# Tuning a minibinder against a Microbacteriaceae regulator

The target is a putative transcriptional regulator from Microbacteriaceae, or possibly one domain of it: MSVGPNGLAGQFGPLEFAILEALWAGGESSVGECAERLSGGQAYTTVKTVMERMTVKGLLLRRKESRAYRYSAARTRDEMNRDAAERSSRELLAGFGSVAVSSFVDAIDPSSPEFDDLVARLRAVAGRTEE

The starting design is a helical minibinder of 71 residues: SNSELSEEEEEELREEIEEAVEKYGGEMAEEGFTLDEAKKEIKESEFVLDEEEEKIYDKYFAIFWKELLAQ

Here is the predicted structure of the unmutated complex.
Amino acid sequence: MSVGPNGLAGQFGPLEFAILEALWAGGESSVGECAERLSGGQAYTTVKTVMERMTVKGLLLRRKESRAYRYSAARTRDEMNRDAAERSSRELLAGFGSVAVSSFVDAIDPSSPEFDDLVARLRAVAGRTEE
Amino acid sequence: SNSELSEEEEEELREEIEEAVEKYGGEMAEEGFTLDEAKKEIKESEFVLDEEEEKIYDKYFAIFWKELLAQ
Repeated sequence: MSVGPNGLAGQFGPLEFAILEALWAGGESSVGECAERLSGGQAYTTVKTVMERMTVKGLLLRRKESRAYRYSAARTRDEMNRDAAERSSRELLAGFGSVAVSSFVDAIDPSSPEFDDLVARLRAVAGRTEE
Repeated sequence: SNSELSEEEEEELREEIEEAVEKYGGEMAEEGFTLDEAKKEIKESEFVLDEEEEKIYDKYFAIFWKELLAQ
């Protein structure tokens, strides 16, 4: 799944993202409680299947409490954004090396609102390494 | 044996099973789930049971499922 204009939401299926949002907002829950939080009318068994797959993928954690399982998001929204960006950057550099760097530089739009922040960050890194 | 549930513990588990069937069973019945299929799906999602509790679960799930279908 490619990153779309909606950032983190574009990295997941719509139900996966809805489940993460439900758990971030409402906290730890059973499958049934999570399904009640969703507004899309998804069948219980569909929510169950997706949550179990998300747990295998490491997106959710499951723990036993008394006679029930409780699910939580393994990471916060900010942590997931940071992890995804870091992983994608590393994969590009590992897979393409100097070509990835050249392509990124060629794609930079100096008129974009992010440009000044990028330059400032690069200068800060260069200042640390010149010593 | 010491592994048996007290009357109070069994009543609590029975009520939990009844609630689960009431909340989720109707949708499953409308989708064509059999007793065994619905029992497995809800157990796997909602419950962590030992061997004695599973016997109680099997008994009461069937009762409440049948009651649900009789509506």

The site on the target includes the helical residues Val31, Gly32, Glu33, Glu36, Tyr44, Thr45, Lys48 and Glu52, with Ser30 and Ala43 in adjoining loops. Lys64, Ala68, Tyr69 and Tyr71 lie in strands, and Ser66 and Arg67 in the loop between them.

All structures and binding changes here are computed, and none is measured in the lab. Each mutant is built on, and compared with, the best design so far, called the reference. At first this is the starting design, which the model cannot place on the target with confidence.

## Binder helices 1 and 2

Our model suggests that E16K/M28I/E46M hinders recognition of the target. In helix 1 it reverses a charge and introduces a branched side chain, and in helix 2 it replaces an acid with methionine. Neither design has a reliable pose, so contacts cannot explain the decline.

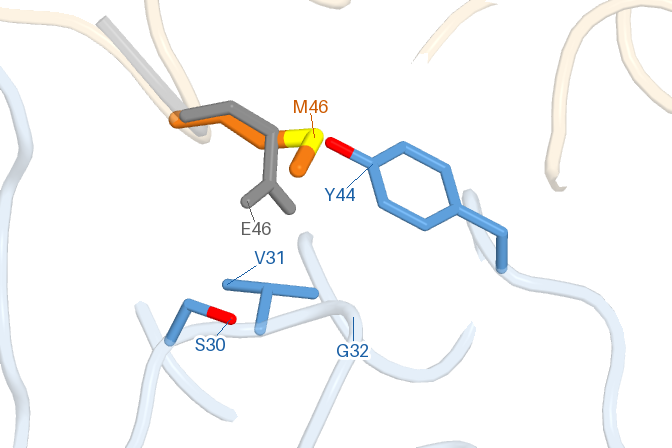
E46M near target Ser30, Val31, Gly32 and Tyr44, with the old side chain gray, the new one orange and target residues blue. Throughout, dashed lines are the polar contacts of just the one model drawn; the description keeps to bonds found in a majority of the models.

E46L, compared with the reference, is predicted to reduce affinity. The placement remains uncertain, but this single mutation hints that binder position 46 prefers a carboxylate to a hydrophobic group.

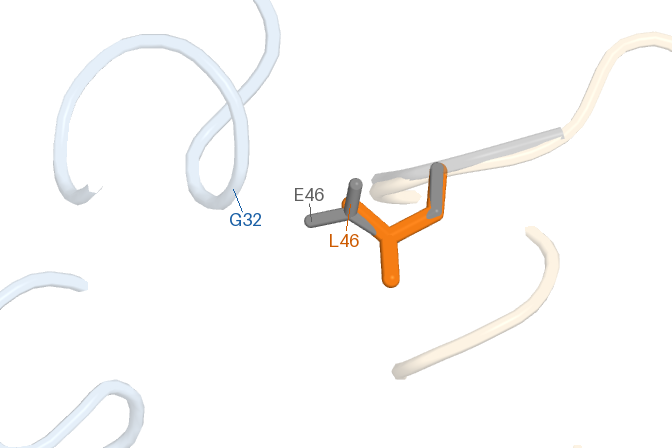
E46L beside target Gly32, with the old binder superimposed on the new pose.

Relative to the reference, F33L/S45T weakens the modelled association. The binder loses an aromatic ring from a loop and gains a methyl group in helix 2. Without a dependable complex, neither change can be singled out.

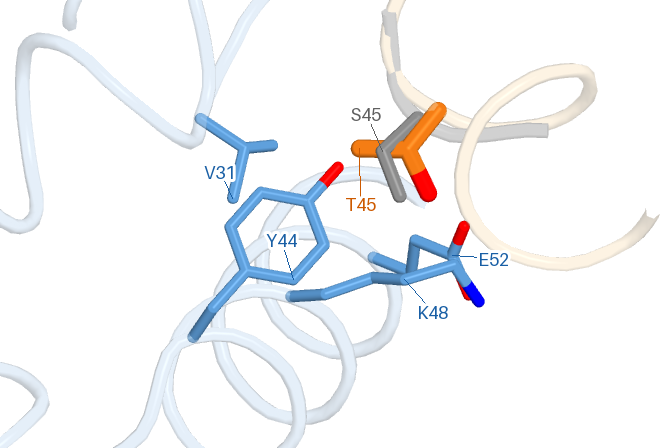
S45T with target Val31, Tyr44, Lys48 and Glu52.

E9A/E27Q likely makes a looser binder, according to the prediction. Both mutations remove negative charge from helix 1, although glutamine keeps the shape of glutamate. There are again no trustworthy contacts to interpret.

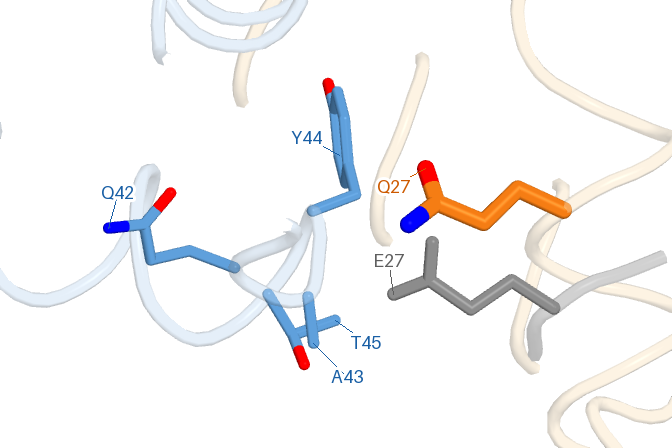
E27Q with target Gln42, Ala43, Tyr44 and Thr45.

The binder with E30P/E46D/D58N is expected to underperform the reference. It puts a proline in helix 1, shortens an acid in helix 2 and neutralizes another in helix 3. Proline can disrupt a helix, but the docking is too uncertain to reveal a cause.

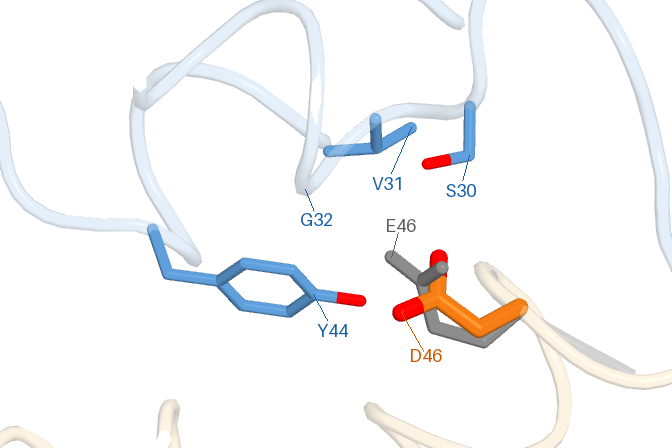
E46D, from the triple mutant, with target Ser30, Val31, Gly32 and Tyr44.

Our model suggests that E46D alone impairs recognition, still without a settled pose. Aspartate keeps the charge but is one methylene shorter, so reach may matter at binder position 46 as well as charge. The starting design remains the reference.

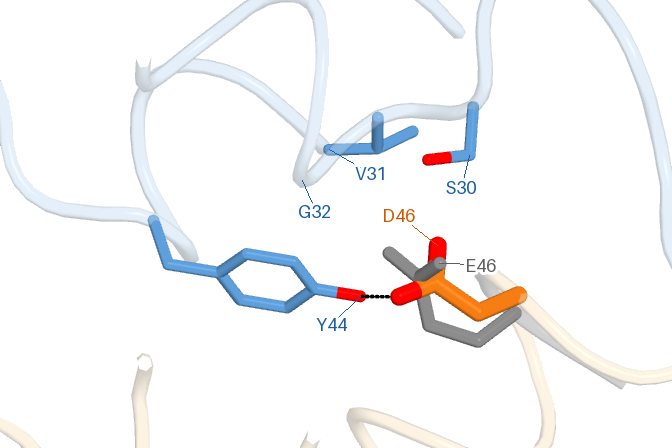
The single mutation E46D with target Ser30, Val31, Gly32 and Tyr44.

## The loop after helix 2 and the helices around it

E41T/V48A is predicted to enhance affinity and becomes the reference. A confident complex now appears. In helix 2, binder Thr41 packs against target Lys48. In the following loop, binder Ala48 rests on target Lys64 and Tyr69 and forms a backbone-to-backbone hydrogen bond with target Arg67. The smaller side chains may ease the approach of the two proteins, though their contributions cannot be separated.

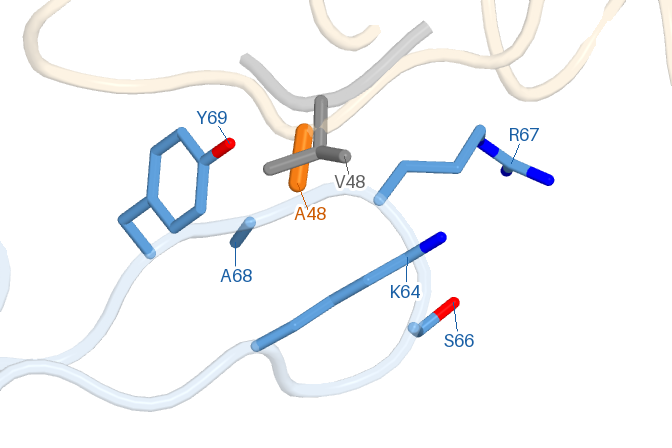
V48A with target Lys64, Ser66, Arg67, Ala68 and Tyr69.

Relative to this reference, Y24T/E27P/A48H greatly weakens the computed association, and the pose becomes unreliable. In the reference, binder Tyr24 lies against target Gly32 and Tyr44, while binder Glu27 packs on target Ala43 and Tyr44 and hydrogen-bonds to the latter's backbone. The mutant removes both helix 1 side chains, risks a proline kink and enlarges the loop alanine. Any of these could contribute.

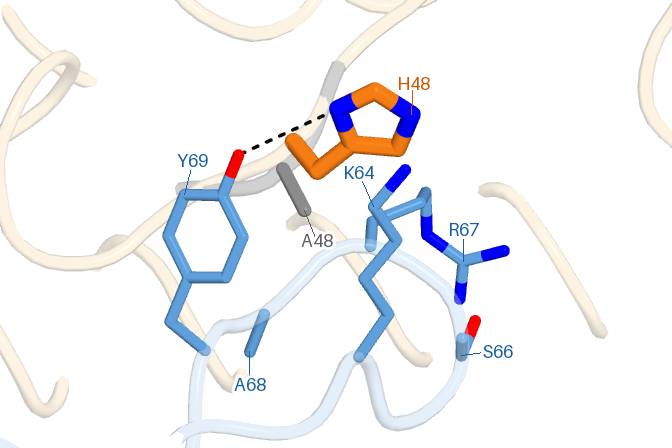
A48H with target Lys64, Ser66, Arg67, Ala68 and Tyr69.

L13I/I17T likely makes a tighter binder in the model, and both helix 1 mutations carry forward. Binder Ile13 packs on target Arg67 as leucine did, and position 17 has no stable target contact before or after. Elsewhere, the backbones of binder Glu44 and Ser45 gain hydrogen bonds to target Arg62 and Tyr71, respectively, while binder Met28 leaves target Tyr44. The benefit may be indirect, arising from how the helices sit.

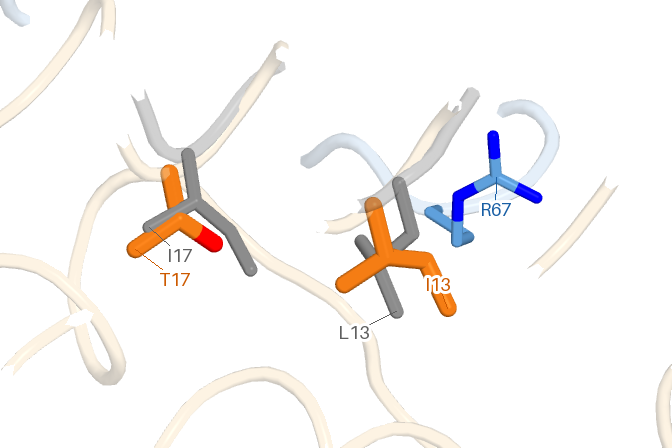
L13I and I17T with target Arg67.

## Helix 1 along target Arg67 and Tyr44

The binder with E12A/K23G/E53Q is predicted to fall far short of the reference. Two salt bridges disappear from helix 1: binder Glu12 with target Arg67, and binder Lys23 with target Glu36. Ala12 only grazes the arginine, and Gly23 makes no lasting contact. In helix 3, binder Gln53 still packs on target Arg67 but lacks the glutamate's charge. Lost charge pairing plausibly outweighs the relief of a repulsion between binder Glu44 and target Glu52, and glycine may also loosen the helix.

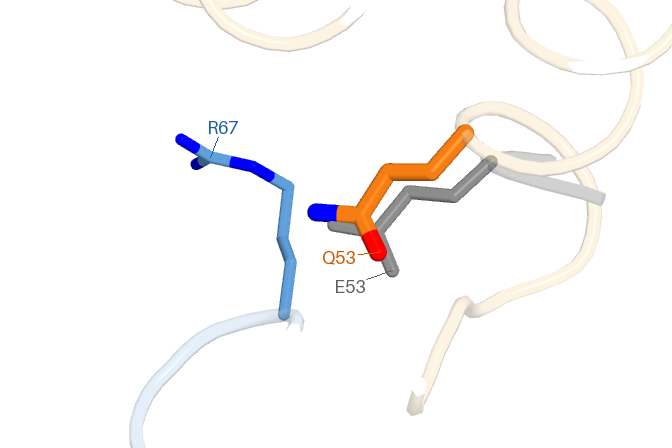
E53Q with target Arg67.

Our model suggests that E16D/E27V hinders recognition. Binder Glu16 forms a salt bridge with target Arg67 that the shorter aspartate does not keep. Binder Val27 loses the glutamate's packing on target Ala43 and Tyr44, along with its hydrogen bond. Binder Glu53 picks up a salt bridge to Arg67, but binder Glu44 moves away from target Lys48, Glu52 and Arg62. Both replacements may simply lack the reach.

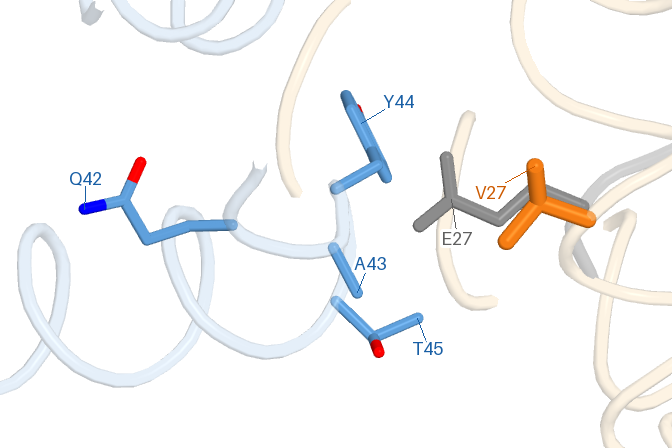
E27V with target Gln42, Ala43, Tyr44 and Thr45.

Y24T/E27I, compared with the reference, is predicted to reduce affinity sharply. Binder Thr24 still touches target Tyr44 but no longer covers target Gly32, where the missing side chain leaves room for a broad ring. Binder Ile27, like valine, holds no steady contact.

The neighbors shift too. Binder Lys23 loses its salt bridge, binder Glu31 loses a hydrogen bond to target Thr45, and binder Glu19 approaches the like-charged target Glu33. New packing by binder Met28 and Glu31 apparently does not compensate.

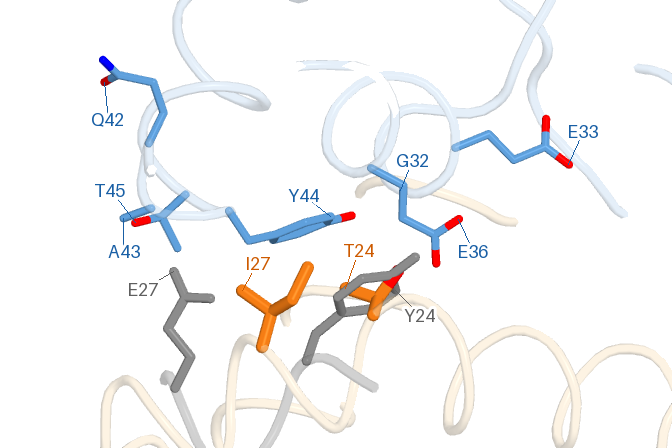
Y24T and E27I with target Gly32, Glu33, Glu36, Gln42, Ala43, Tyr44 and Thr45.

## Helix 2 and its neighbors around target Tyr44

Relative to the reference, S45A strengthens the predicted association and is kept. Binder Ser45 packs on target Val31 and Lys48, hydrogen-bonds to target Tyr44, and bonds through its backbone to target Tyr71. Alanine gives up both bonds and packs against Val31, Tyr44 and Lys48. Binder Glu31 and Glu44 also lose hydrogen bonds to target Thr45 and Arg62, respectively.

Because this mutation stands alone, the gain belongs to it. A methyl group probably suits this largely nonpolar niche better than a hydroxyl that must shed water, and alanine also favors a helix.

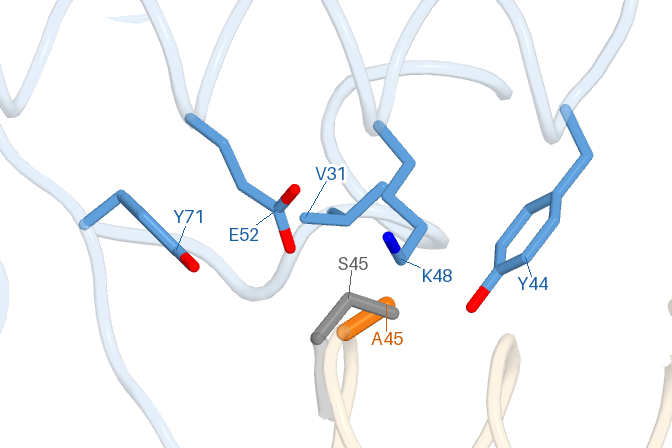
S45A with target Val31, Tyr44, Lys48, Glu52 and Tyr71.

Y24G/E53Y likely makes a much looser binder, with the model no longer sure of the pose. Glycine removes the binder ring that covers target Gly32 and Tyr44, while tyrosine replaces the acid beside target Arg67. Every mutant lacking binder Tyr24 has fared far worse, which suggests that the ring matters, although each carries other mutations.

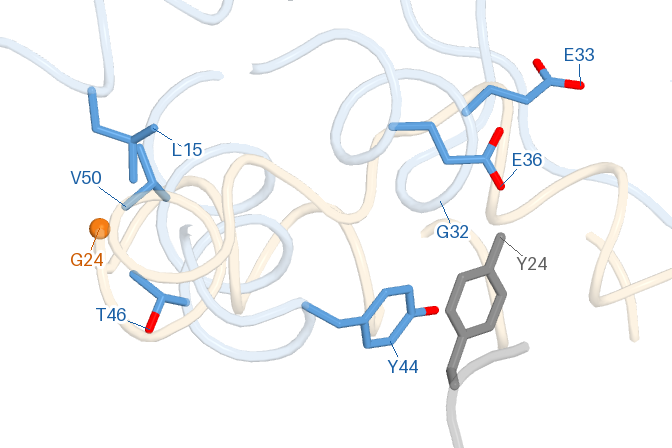
Y24G laid onto the earlier design's pose, with target Leu15, Gly32, Glu33, Glu36, Tyr44, Thr46 and Val50.

The binder with I42T/E46M is expected to underperform the reference by a wide margin, and it has no reliable placement. Binder Ile42 only brushes target Tyr44, but binder Glu46 is heavily engaged. It hydrogen-bonds to target Ser30, Tyr44 and the backbone of Gly32, packs on Tyr44, and pairs its own backbone with that of target Tyr69.

Methionine cannot reproduce the carboxylate's bonds, making it the likelier cause. A need for both polarity and length would also fit the earlier results with leucine and aspartate.

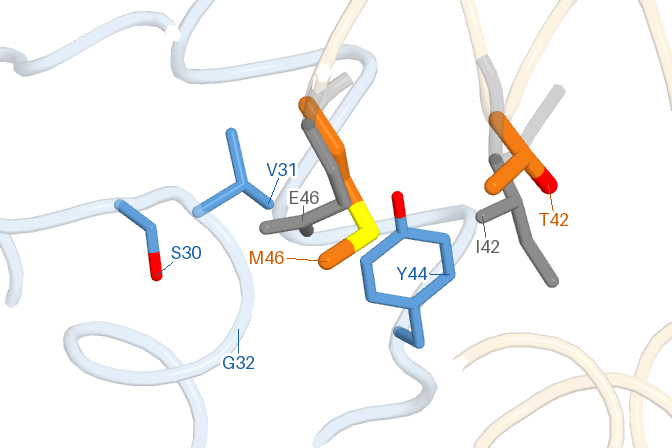
E46M and I42T with target Ser30, Val31, Gly32 and Tyr44.

## The binder loops and adjoining helices

Our model suggests that K43F/A48Y impairs recognition. Binder Lys43, in helix 2, lightly touches target Tyr69, whereas phenylalanine finds no stable partner. Binder Tyr48 keeps the alanine's packing and backbone bond and adds a hydrogen bond to target Lys64, while binder Met28 regains target Tyr44. These contacts do not explain the decline, but they do show that a large side chain can fit at position 48.

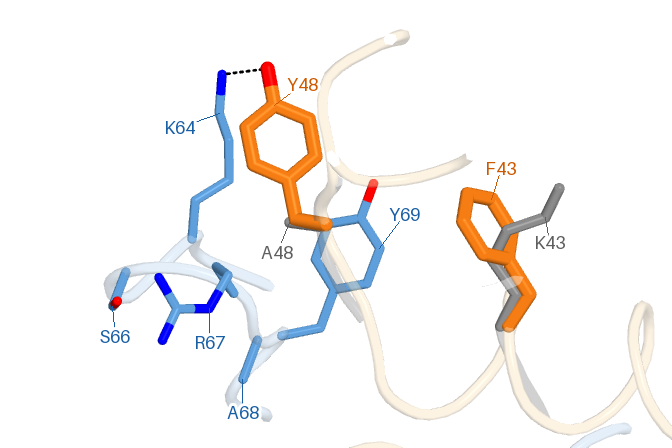
A48Y and K43F with target Lys64, Ser66, Arg67, Ala68 and Tyr69.

F33Q/A45E is predicted to reduce affinity severely, leaving the docking uncertain. It removes the binder loop's Phe33, which packs on target Thr45, and puts a long acid where binder Ala45 fits among target Val31, Tyr44 and Lys48. Glutamate may be too large and polar for that niche despite the lysine, though the lost ring could matter as much.

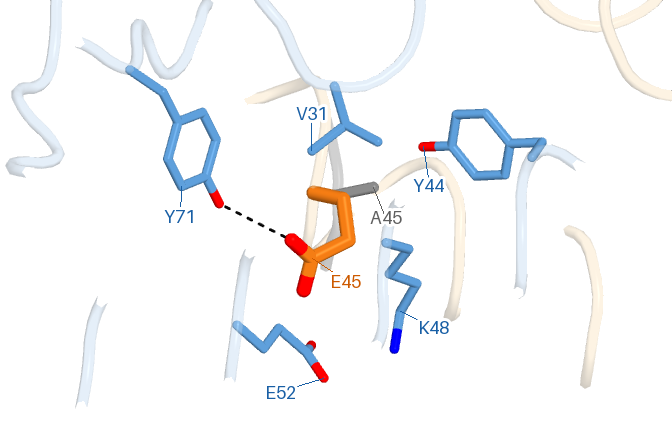
A45E with target Val31, Tyr44, Lys48, Glu52 and Tyr71.

Relative to the reference, M28L/T34S/D58N strengthens the computed association and carries forward. In helix 1, binder Met28 packs on target Thr45, whereas leucine only skims target Tyr44 and Thr45. Binder positions 34, in the loop, and 58, in helix 3, have no steady target contact in either design. Binder Glu27 and Thr41 gain packing on target Tyr44, so a subtle resettling may be responsible, but no single mutation can be credited.

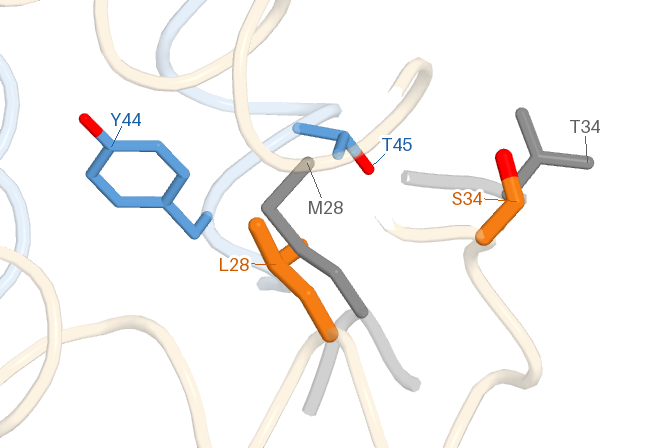
M28L and T34S with target Tyr44 and Thr45.

## What the target wants from a binder

That mutant is the best design overall. It carries L13I/I17T/M28L/T34S/E41T/S45A/V48A/D58N, has a confidently modelled interface and is predicted to bind far better than the start.

Its sequence is: SNSELSEEEEEEIREETEEAVEKYGGELAEEGFSLDEAKKTIKEAEFALDEEEEKIYNKYFAIFWKELLAQ

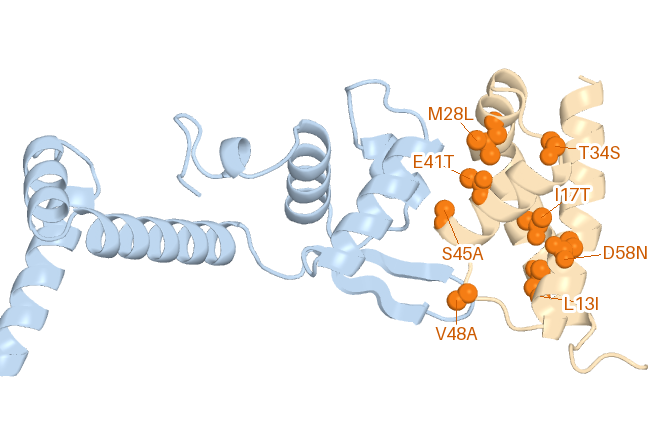
The whole final complex, with the target pale blue, the binder pale orange and side chains that differ from the start as orange spheres.

The predictions favor a binder that surrounds target Tyr44. The best evidence, from single mutations, supports a small nonpolar alanine at binder position 45 and a full-length glutamate at 46, which hydrogen-bonds to target Ser30, Gly32 and Tyr44. Combined mutations point to an aromatic ring at binder position 24, a long acid at 27 and a hydrophobic ring at 33 against target Thr45. Binder Thr41 and Ile42 complete the packing on Tyr44, and binder Glu44 pairs with target Lys48, despite lying near target Glu52.

Around target Arg67, the predictions favor glutamates at binder positions 12 and 16 for salt bridges, with packing from binder Ile13, Leu49 and Glu53. Alanine suffices at binder position 48, whose backbone bonds to that of the arginine.

They argue against shortening or neutralizing the interface glutamates, removing the ring of binder Tyr24, or putting a large polar group at binder position 45. Proline and glycine in helix 1 also appear only in weaker predicted binders. An extra hydrogen bond is no guarantee of a better prediction: at this site, a close nonpolar fit can count for more.